Scientist: One helix of this target carries an aspartate that three residues of the starting nanobody reach with hydrogen bonds. The target is a Roadblock/LAMTOR2 domain-containing protein from Archaeoglobales, possibly just one domain of it.

Its sequence is: MLSRIYQILSILDDPSLIFIGVFRIDGDPILVRCKDKIILLKIVDWLDGHIKASLDMIVAEELGEIGTKFKDLFVRLVPLSKTLVLVMIANEEMSLYKFEMDISSLRSALS

The starting nanobody is: QVQLVESGGGLVQAGGSLRLSCAASGFTSSINVMRWYRQAPGKEREWVAAIWSGRGSTYYADSVKGRFTISRDNAKNTVYLQMNSLKPEDTAVYYCNVFIIDIGEDSRSYWGQGTQVTVSA

Predicted starting complex, target first:
């Protein structure tokens, strides 16, 4: 179980992603990796205030993902399965969309 | 080394209240999420409540919302779970957990030994 989550983060271990994390759909974090101290404080502030509401919206509206901008950061929330959500954060919006084949493969493996 | 010690479990009648405590030590990161989980006999461990280290936002599983309150005392590095209006369905071993976020490495999670809560009809 946890080894699968480590595999997800290893696939997405890219310099353009400042923060990657796998959360349960109810908002509970499973594994998080962040590469920048200053940005981590902004990200924790956003997660603390907004993650549950965003995930509730994904569930209630059956959204395929949520993309948003928070200050100078771009945030993407991508359901991987009924219970797992990928959180990706970058300085540049295009960086969040470099991994579509990887995300598709992860969804297939987790279904 | 991270240590979590739960206390406050016991036997209580339905409708009653109980307060769990978890004393944490051995970590230096200021960015963490302290959590309670529970496991009833024959069931999977389930998340109950969480409190973040920053502004202290709290989150609850639907099954306990309105009845349970999580809080923390940062000076004592202790998290609490106030359980009110207890039901027999709340009977479980309750586990404390800390989820630690550090820069440049993967987050880590540590578990306590658990404390038994038994709610009689």
């Amino acid at each position: 179980m946890l080894s699968r989550i480590y595999q997800i983060l290893s696939i997405l271990d890219d310099p353009s992603l400042i923060f990657i994390g796998v959360f349960r759909i109810d908002g509970d974090p499973i594994l998080v990796r962040c590469k920048d101290k200053i940005i981590l404080l902004k990200i924790v502030d956003w997660l603390d205030g907004h993650i549950k509401a965003s995930l509730d919206m994904i569930v209630a509206e059956e959204l395929g993902e949520i993309g948003t901008k928070f200050k100078d950061l771009f945030v993407r929330l991508v359901p991987l399965s009924k219970t797992l959500v990928l959180v990706m954060i970058a300085n540049e919006e295009m960086s969040l969309y470099k991994f579509e084949m990887d995300i598709s493969s992860l969804r297939s493996a987790l279904s | 080394q991270v240590q979590l010690v739960e206390s406050g479990g016991g036997l209580v009648q339905a409708g009653g209240s109980l307060r769990l405590s978890c004393a944490a030590s051995g970590f230096t990161s200021s960015i963490n999420v302290m959590r309670w989980y529970r496991q009833a006999p024959g069931k999977e461990r389930e998340w109950v409540a969480a409190i973040w280290s920053g502004r202290g936002s709290t989150y609850y599983a639907d099954s306990v919302k309105g009845r349970f309150t999580i809080s923390r005392d940062n000076a004592k590095n202790t998290v609490y779970l106030q359980m009110n209006s207890l039901k027999p369905e709340d009977t479980a071993v309750y586990y404390c957990n800390v989820f630690i976020i550090d820069i440049g490495e993967d987050s880590r999670s540590y578990w306590g030994q658990g404390t038994q809560v038994t709610v009689s009809a």

Colleague: That is the target's Asp48, numbering each chain sequentially rather than by an antibody scheme. The nanobody's CDR2 loop covers it, while CDR3 runs along a nearby target strand. Every structure and outcome here is computed, and none is measured. Each step mutates the working design, meaning the best nanobody so far, and is judged against it.

Scientist: Would you expect Asp106 to Glu, in CDR3, to loosen the nanobody's hold?

Colleague: Yes, the predicted hold is far looser. Asp106 rests against target Tyr6 and forms a salt bridge with target Arg33. Glutamate keeps the charge but reaches one carbon farther, which may spoil the fit. The variant has no reliable pose to confirm that.

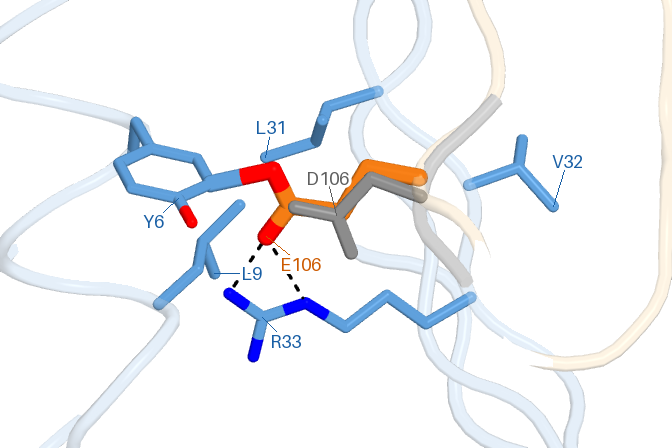
Asp106 to Glu near target Tyr6 and Arg33, with the old side chain gray, the new one orange and target residues blue. Here and below, any dashes link polar atoms that lie close in one sampled model; the text follows the consensus of the predictions, so the two can differ.

Scientist: Is Ser57 to Thr, in CDR2, beneficial, detrimental or neutral?

Colleague: Neutral, by prediction. Threonine keeps the hydroxyl and reproduces serine's hydrogen bonds and packing with target Asp48. Its extra methyl adds no evident benefit, so serine stays.

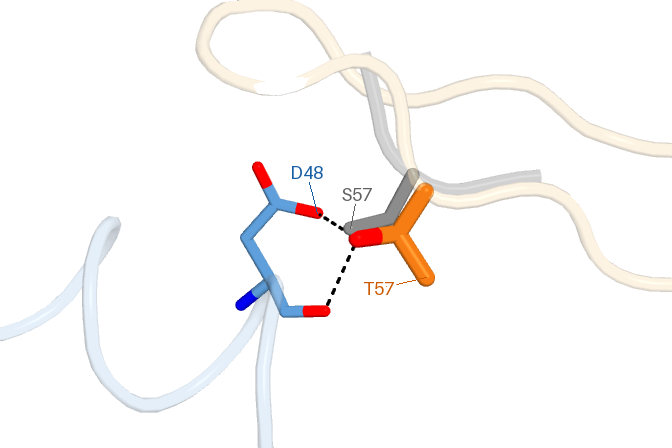
Ser57 to Thr beside target Asp48.

Scientist: I'm tempted to drop the CDR2 pair Gly54 to Tyr and Arg55 to Gly. Would I miss a better binder?

Colleague: No, drop it; predicted binding declines. Gly54 only grazes target Asp48, whereas Arg55 lies against it and pairs with target Asp45. Losing arginine could be costly, but with two mutations and an uncertain pose, I can't assign the blame.

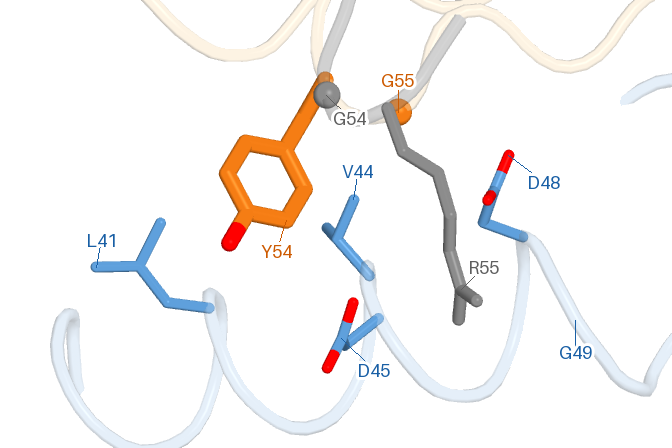
Gly54 to Tyr and Arg55 to Gly near target Val44, Asp45 and Asp48.

Scientist: What does Ser107 to Leu, in CDR3, do to binding?

Colleague: It weakens modelled binding. Ser107 hydrogen-bonds to the backbone of target Val32 through both its own backbone and its hydroxyl. Leucine lacks that hydroxyl and may crowd the strand, though no trustworthy pose emerges.

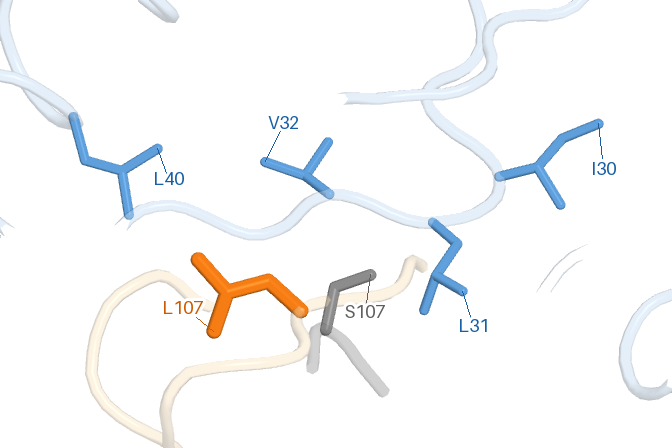
Ser107 to Leu by target Ile30, Leu31 and Val32.

Scientist: Does Tyr59 to Met, in CDR2, bring stronger binding?

Colleague: No, predicted binding about matches the working design, which keeps tyrosine. Methionine gives up a hydrogen bond to the backbone of target Asp48, still touches target Lys52 and adds target Gly27. The nanobody's Lys65 also comes near the like-charged Lys52. These small gains and costs may cancel.

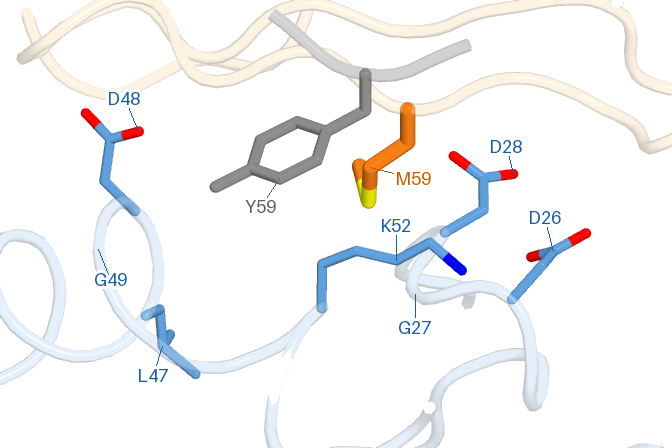
Tyr59 to Met among target Gly27, Asp48 and Lys52.

Scientist: Rate Ser107 to Tyr as positive, negative or null for affinity.

Colleague: Strongly negative in the predictions, with no dependable pose. Tyrosine has a hydroxyl, but at the far end of a ring, where it probably can't replace serine's short link to target Val32.

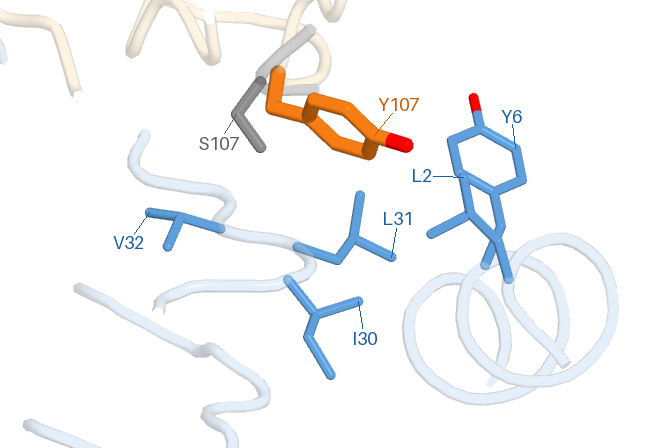
Ser107 to Tyr near target Tyr6, Leu31 and Val32.

Scientist: Would Arg55 to Gly alone loosen the hold?

Colleague: Yes, the computed hold loosens. The backbone hydrogen bond to target Asp48 survives, but the packing there and the salt bridge to target Asp45 go. The nanobody's Trp52 and Tyr59 also lose contacts with Asp48, so glycine may unsettle the whole loop.

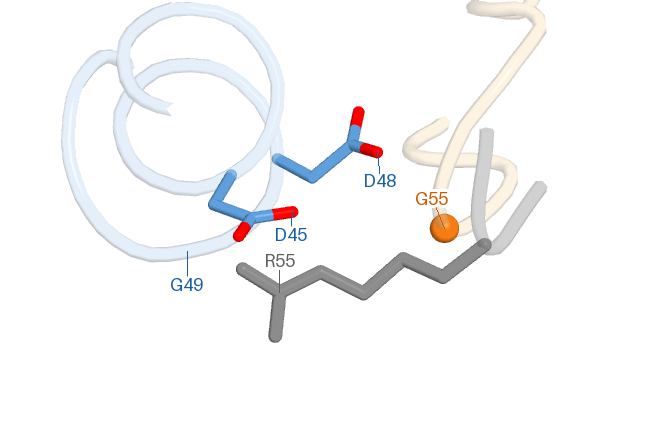
Arg55 to Gly beside target Asp45, Asp48 and Gly49.

Scientist: Choose a label for Phe99 to Ser, in CDR3.

Colleague: Detrimental, with a large predicted loss. The phenyl ring covers target Pro29, Ile30, Leu31 and Val32. The variant can't be placed with confidence, but a small polar serine would presumably leave that greasy stretch uncovered.

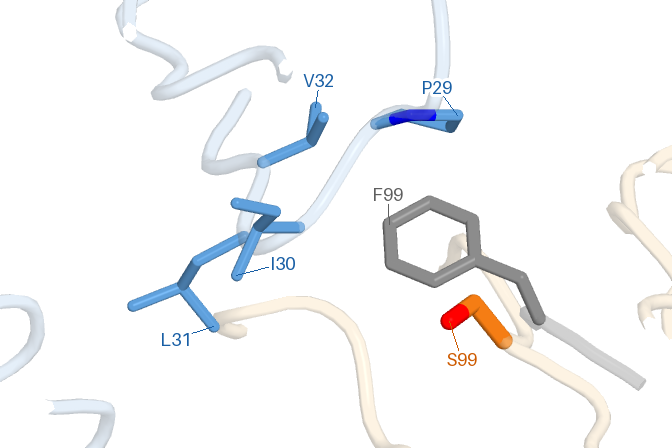
Phe99 to Ser over target Pro29, Ile30, Leu31 and Val32.

Scientist: If I skip Arg55 to Ser together with Asp106 to Ser, am I passing over a better binder?

Colleague: No, binding is predicted to fall sharply. The pair removes the charges behind two salt bridges, to target Asp45 and Arg33. The pose is unresolved, and I can't separate the two effects.

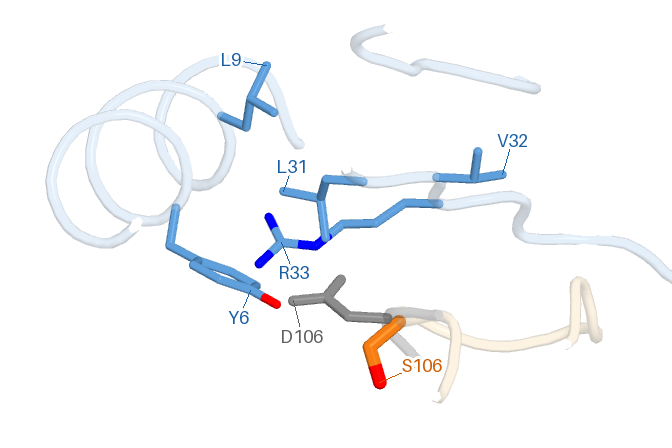
Asp106 to Ser, one of the two mutations, near target Tyr6 and Arg33.

Scientist: What does Gly54 to Arg do?

Colleague: It strengthens predicted binding and joins the working design. Where glycine hardly reaches target Asp48, arginine lies against both it and target Val44, and makes a backbone hydrogen bond to Asp48. A long, positive side chain plausibly suits this acidic helix. The gain comes even though the nanobody's Ile31, in CDR1, slips off target Leu40 and Val44.

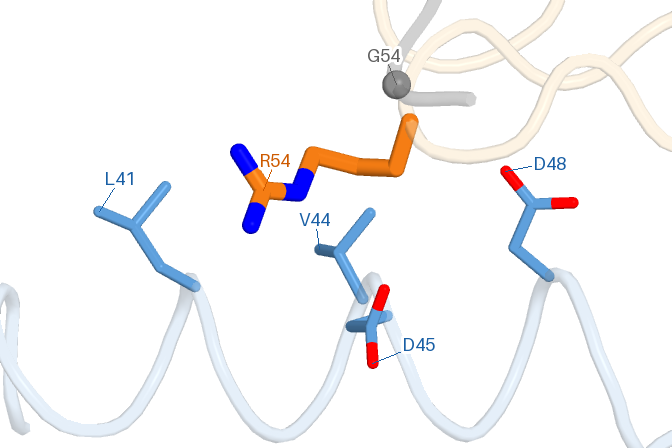
Gly54 to Arg against target Val44, Asp45 and Asp48.

Scientist: Does Ile103 to Tyr, in CDR3, give stronger binding than that new working design?

Colleague: Yes, stronger binding is predicted, so it is carried forward. Isoleucine at this point touches target Lys35, Asp36 and Lys37, while tyrosine touches only Lys37. The nanobody's Arg54 also shifts its packing from target Asp48 to Asp45. A ring can lie well along a lysine's carbon chain, but the contacts don't really explain the gain.

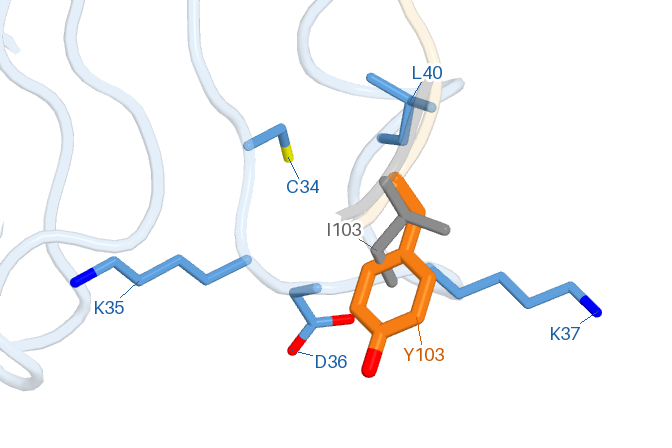
Ile103 to Tyr near target Lys35, Asp36 and Lys37.

Scientist: How do you rate Gly56 to Tyr, in CDR2, combined with Ser107 to Arg?

Colleague: Heavily negative for predicted affinity. Tyr56, like glycine, only brushes target Asp48. Arg107 reaches target Tyr6 and Leu31 but loses serine's hydrogen bonds to target Val32, and the nanobody's Asp106 comes off Tyr6. That fits the other bulky replacements at 107, although Tyr56 may contribute.

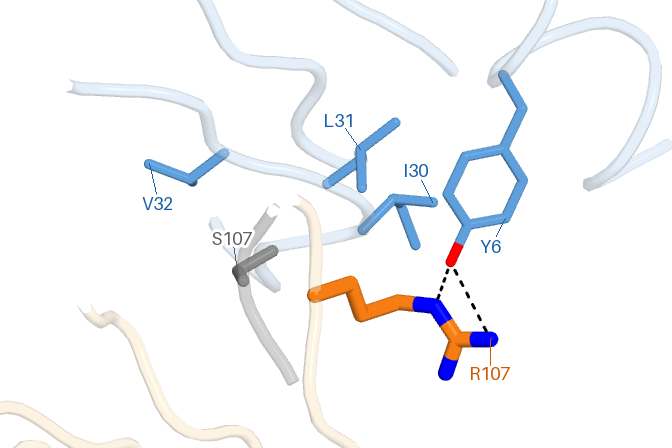
Ser107 to Arg, one of the two mutations, near target Tyr6, Leu31 and Val32.

Scientist: Would you expect Arg55 to Val to loosen the hold?

Colleague: No, the modelled hold is about the same, and arginine stays. Valine loses the salt bridge to target Asp45 but keeps the packing and backbone hydrogen bond to target Asp48, which the nanobody's Gly56 now bonds to as well. Given the glycine result, having a side chain against Asp48 may matter more than charge, at least with Arg54 next door.

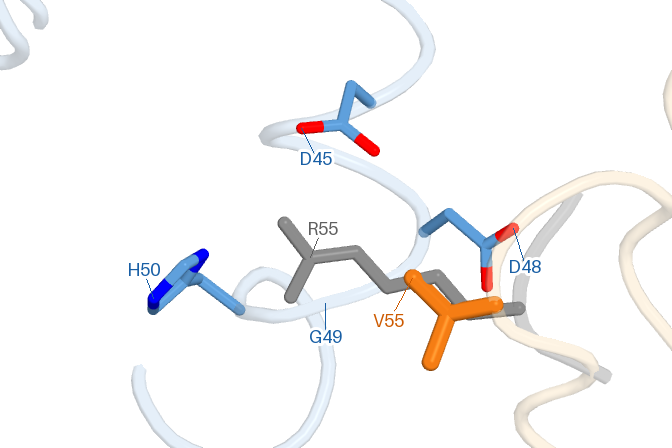
Arg55 to Val beside target Asp45, Asp48 and Gly49.

Scientist: Which label fits Asp106 to Glu in the current working design?

Colleague: Detrimental, again by a wide predicted margin. Glutamate keeps the salt bridge to target Arg33 and the contact with target Tyr6, but loses aspartate's packing against target Leu31 and Arg33. I infer that length matters here, since the same charge isn't enough.

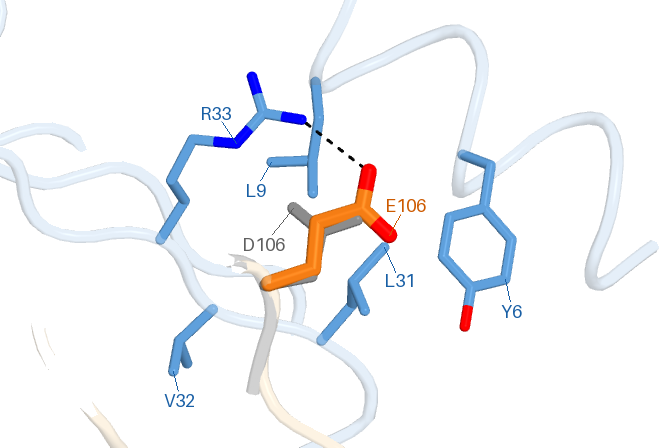
Asp106 to Glu among target Tyr6, Leu31 and Arg33.

Scientist: I'm inclined to leave out Phe99 to Trp. Would that cost me a better binder?

Colleague: No, predicted binding drops steeply. Tryptophan adds contact with target Leu31 and a hydrogen bond to the backbone of target Ile30. Over in CDR2, however, Arg54 and Arg55 lose their contacts with target Asp45, and Arg54 loses its bond to target Asp48. The larger ring may shift how the whole nanobody sits.

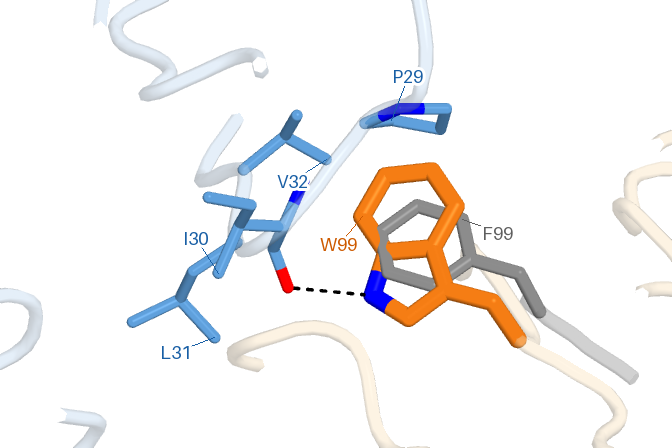
Phe99 to Trp over target Pro29, Ile30, Leu31 and Val32.

Scientist: What happens with Asn32 to Ser, in CDR1, plus Ser57 to Trp?

Colleague: Computed binding weakens greatly, and no convincing pose remains. Asn32 only skims target Val44, while Ser57 makes several hydrogen bonds with target Asp48. I suspect the bulky tryptophan, but neither mutation is tested alone.

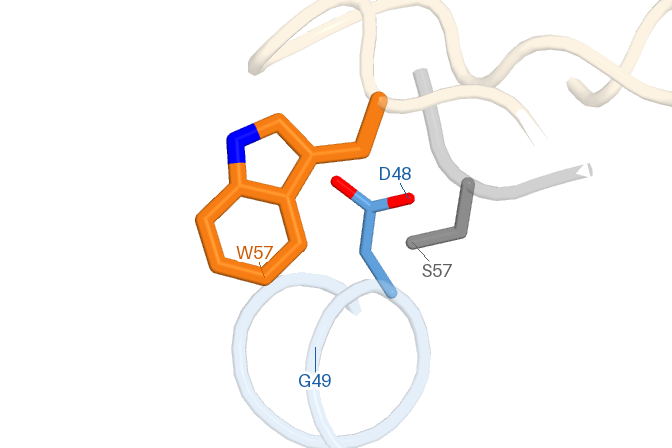
Ser57 to Trp, one of the two mutations, beside target Asp48 and Gly49.

Scientist: Does Tyr59 to Lys make binding stronger?

Colleague: No, it is predicted to be much weaker. Tyrosine here lies against target Gly27 and Lys52 and hydrogen-bonds to the Lys52 backbone. Lysine trades all that for a bond to the backbone of target Asp48, and the nanobody's Trp52 comes off target Phe23. Since uncharged methionine is tolerated, repulsion from Lys52 is a reasonable guess.

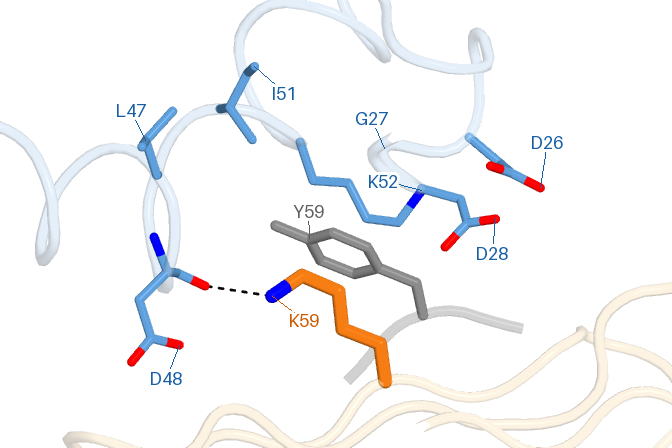
Tyr59 to Lys near target Gly27, Asp48 and Lys52.

Scientist: Rate Arg35 to Lys, at the end of CDR1, together with Tyr59 to Leu.

Colleague: Positive for predicted affinity, and both enter the working design. The new lysine keeps arginine's salt bridge to target Asp28 and its hydrogen bond to the backbone of target Pro29. Leucine gives up tyrosine's hydrogen bond but nestles against target Asp28 as well as Gly27 and Lys52.

Elsewhere in the nanobody, Ile31 regains target Leu40, Leu41 and Val44, while Tyr37 loses its bond to Asp28 and Arg55 its salt bridge to target Asp45. Better packing may outweigh those losses, but neither mutation can take the credit alone.

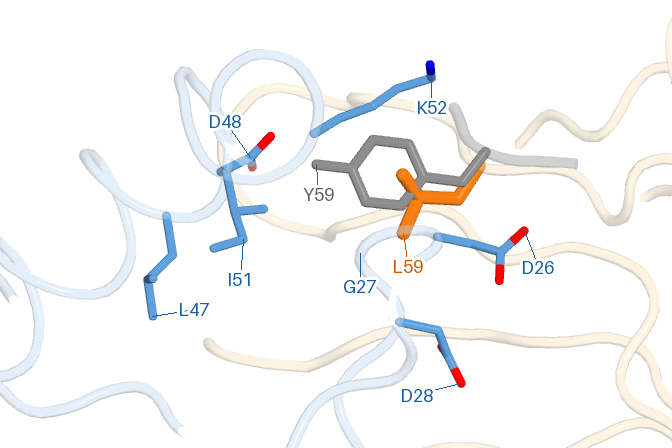
Tyr59 to Leu, one of the two mutations, among target Gly27, Asp28 and Lys52.

Scientist: Would Arg55 to Leu with Phe99 to Tyr loosen the hold?

Colleague: Yes, severely, according to the prediction, and the pose is uncertain. Arg55 lies on target Asp48, and Phe99 on target Pro29 through Val32. Position 55 tolerates valine, so I lean toward tyrosine's hydroxyl fitting poorly on that nonpolar patch, though leucine could be responsible too.

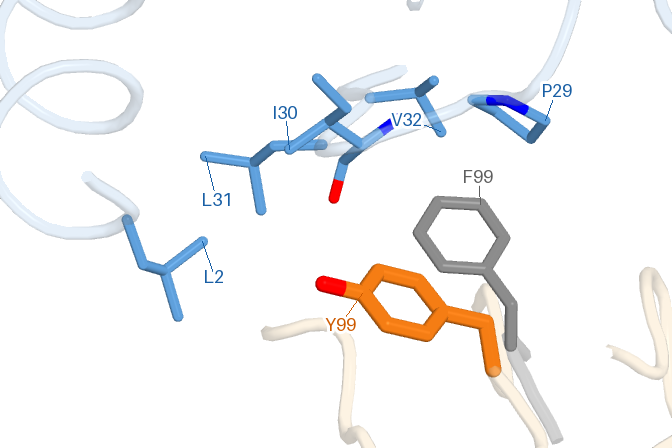
Phe99 to Tyr near target Pro29, Ile30, Leu31 and Val32, with the variant laid onto the earlier design's pose.

Scientist: Which design comes out best overall?

Colleague: The one carrying Arg35 to Lys, Gly54 to Arg, Tyr59 to Leu and Ile103 to Tyr. It is predicted to bind far better than the start, with a confidently modelled interface.

Its sequence is: QVQLVESGGGLVQAGGSLRLSCAASGFTSSINVMKWYRQAPGKEREWVAAIWSRRGSTLYADSVKGRFTISRDNAKNTVYLQMNSLKPEDTAVYYCNVFIIDYGEDSRSYWGQGTQVTVSA

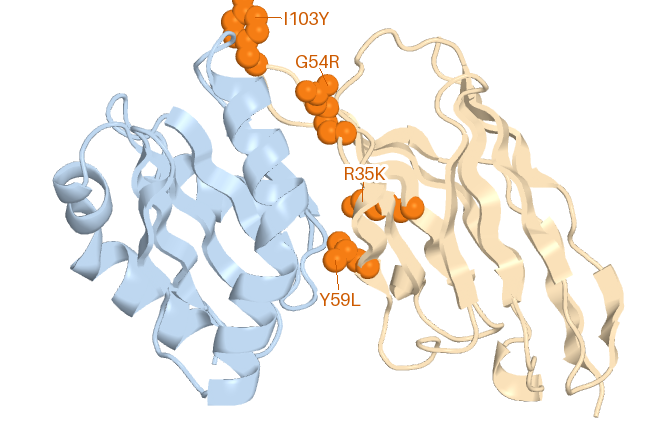
The final complex, with the target pale blue, the nanobody pale orange and side chains that differ from the start as orange spheres.

Scientist: So what does this target want from a binder?

Colleague: Along the target strand, the predictions favor a close fit from CDR3: phenylalanine at 99 over Pro29 through Val32, a short aspartate at 106 against Arg33, and a small serine at 107 bonding to Val32. The backbone of the nanobody's Gly104 pairs with target Cys34, and tyrosine is preferred to isoleucine at 103, beside target Lys37.

On the helix, they favor arginine at nanobody position 54, which ends up paired with target Asp45, arginine or valine at 55, and a small hydroxyl side chain at 57, all gathered around target Asp48. The nanobody's Ile31 and Trp52 cover the helix's nonpolar face. Near target Asp28, they favor a positive residue at 35 and an uncharged one at 59, with lysine and leucine the best combination tried.

They argue against glycine at 55, lysine at 59, serine or tryptophan at 99, glutamate at 106 and bulk at 107, even where a replacement keeps a salt bridge or adds a contact.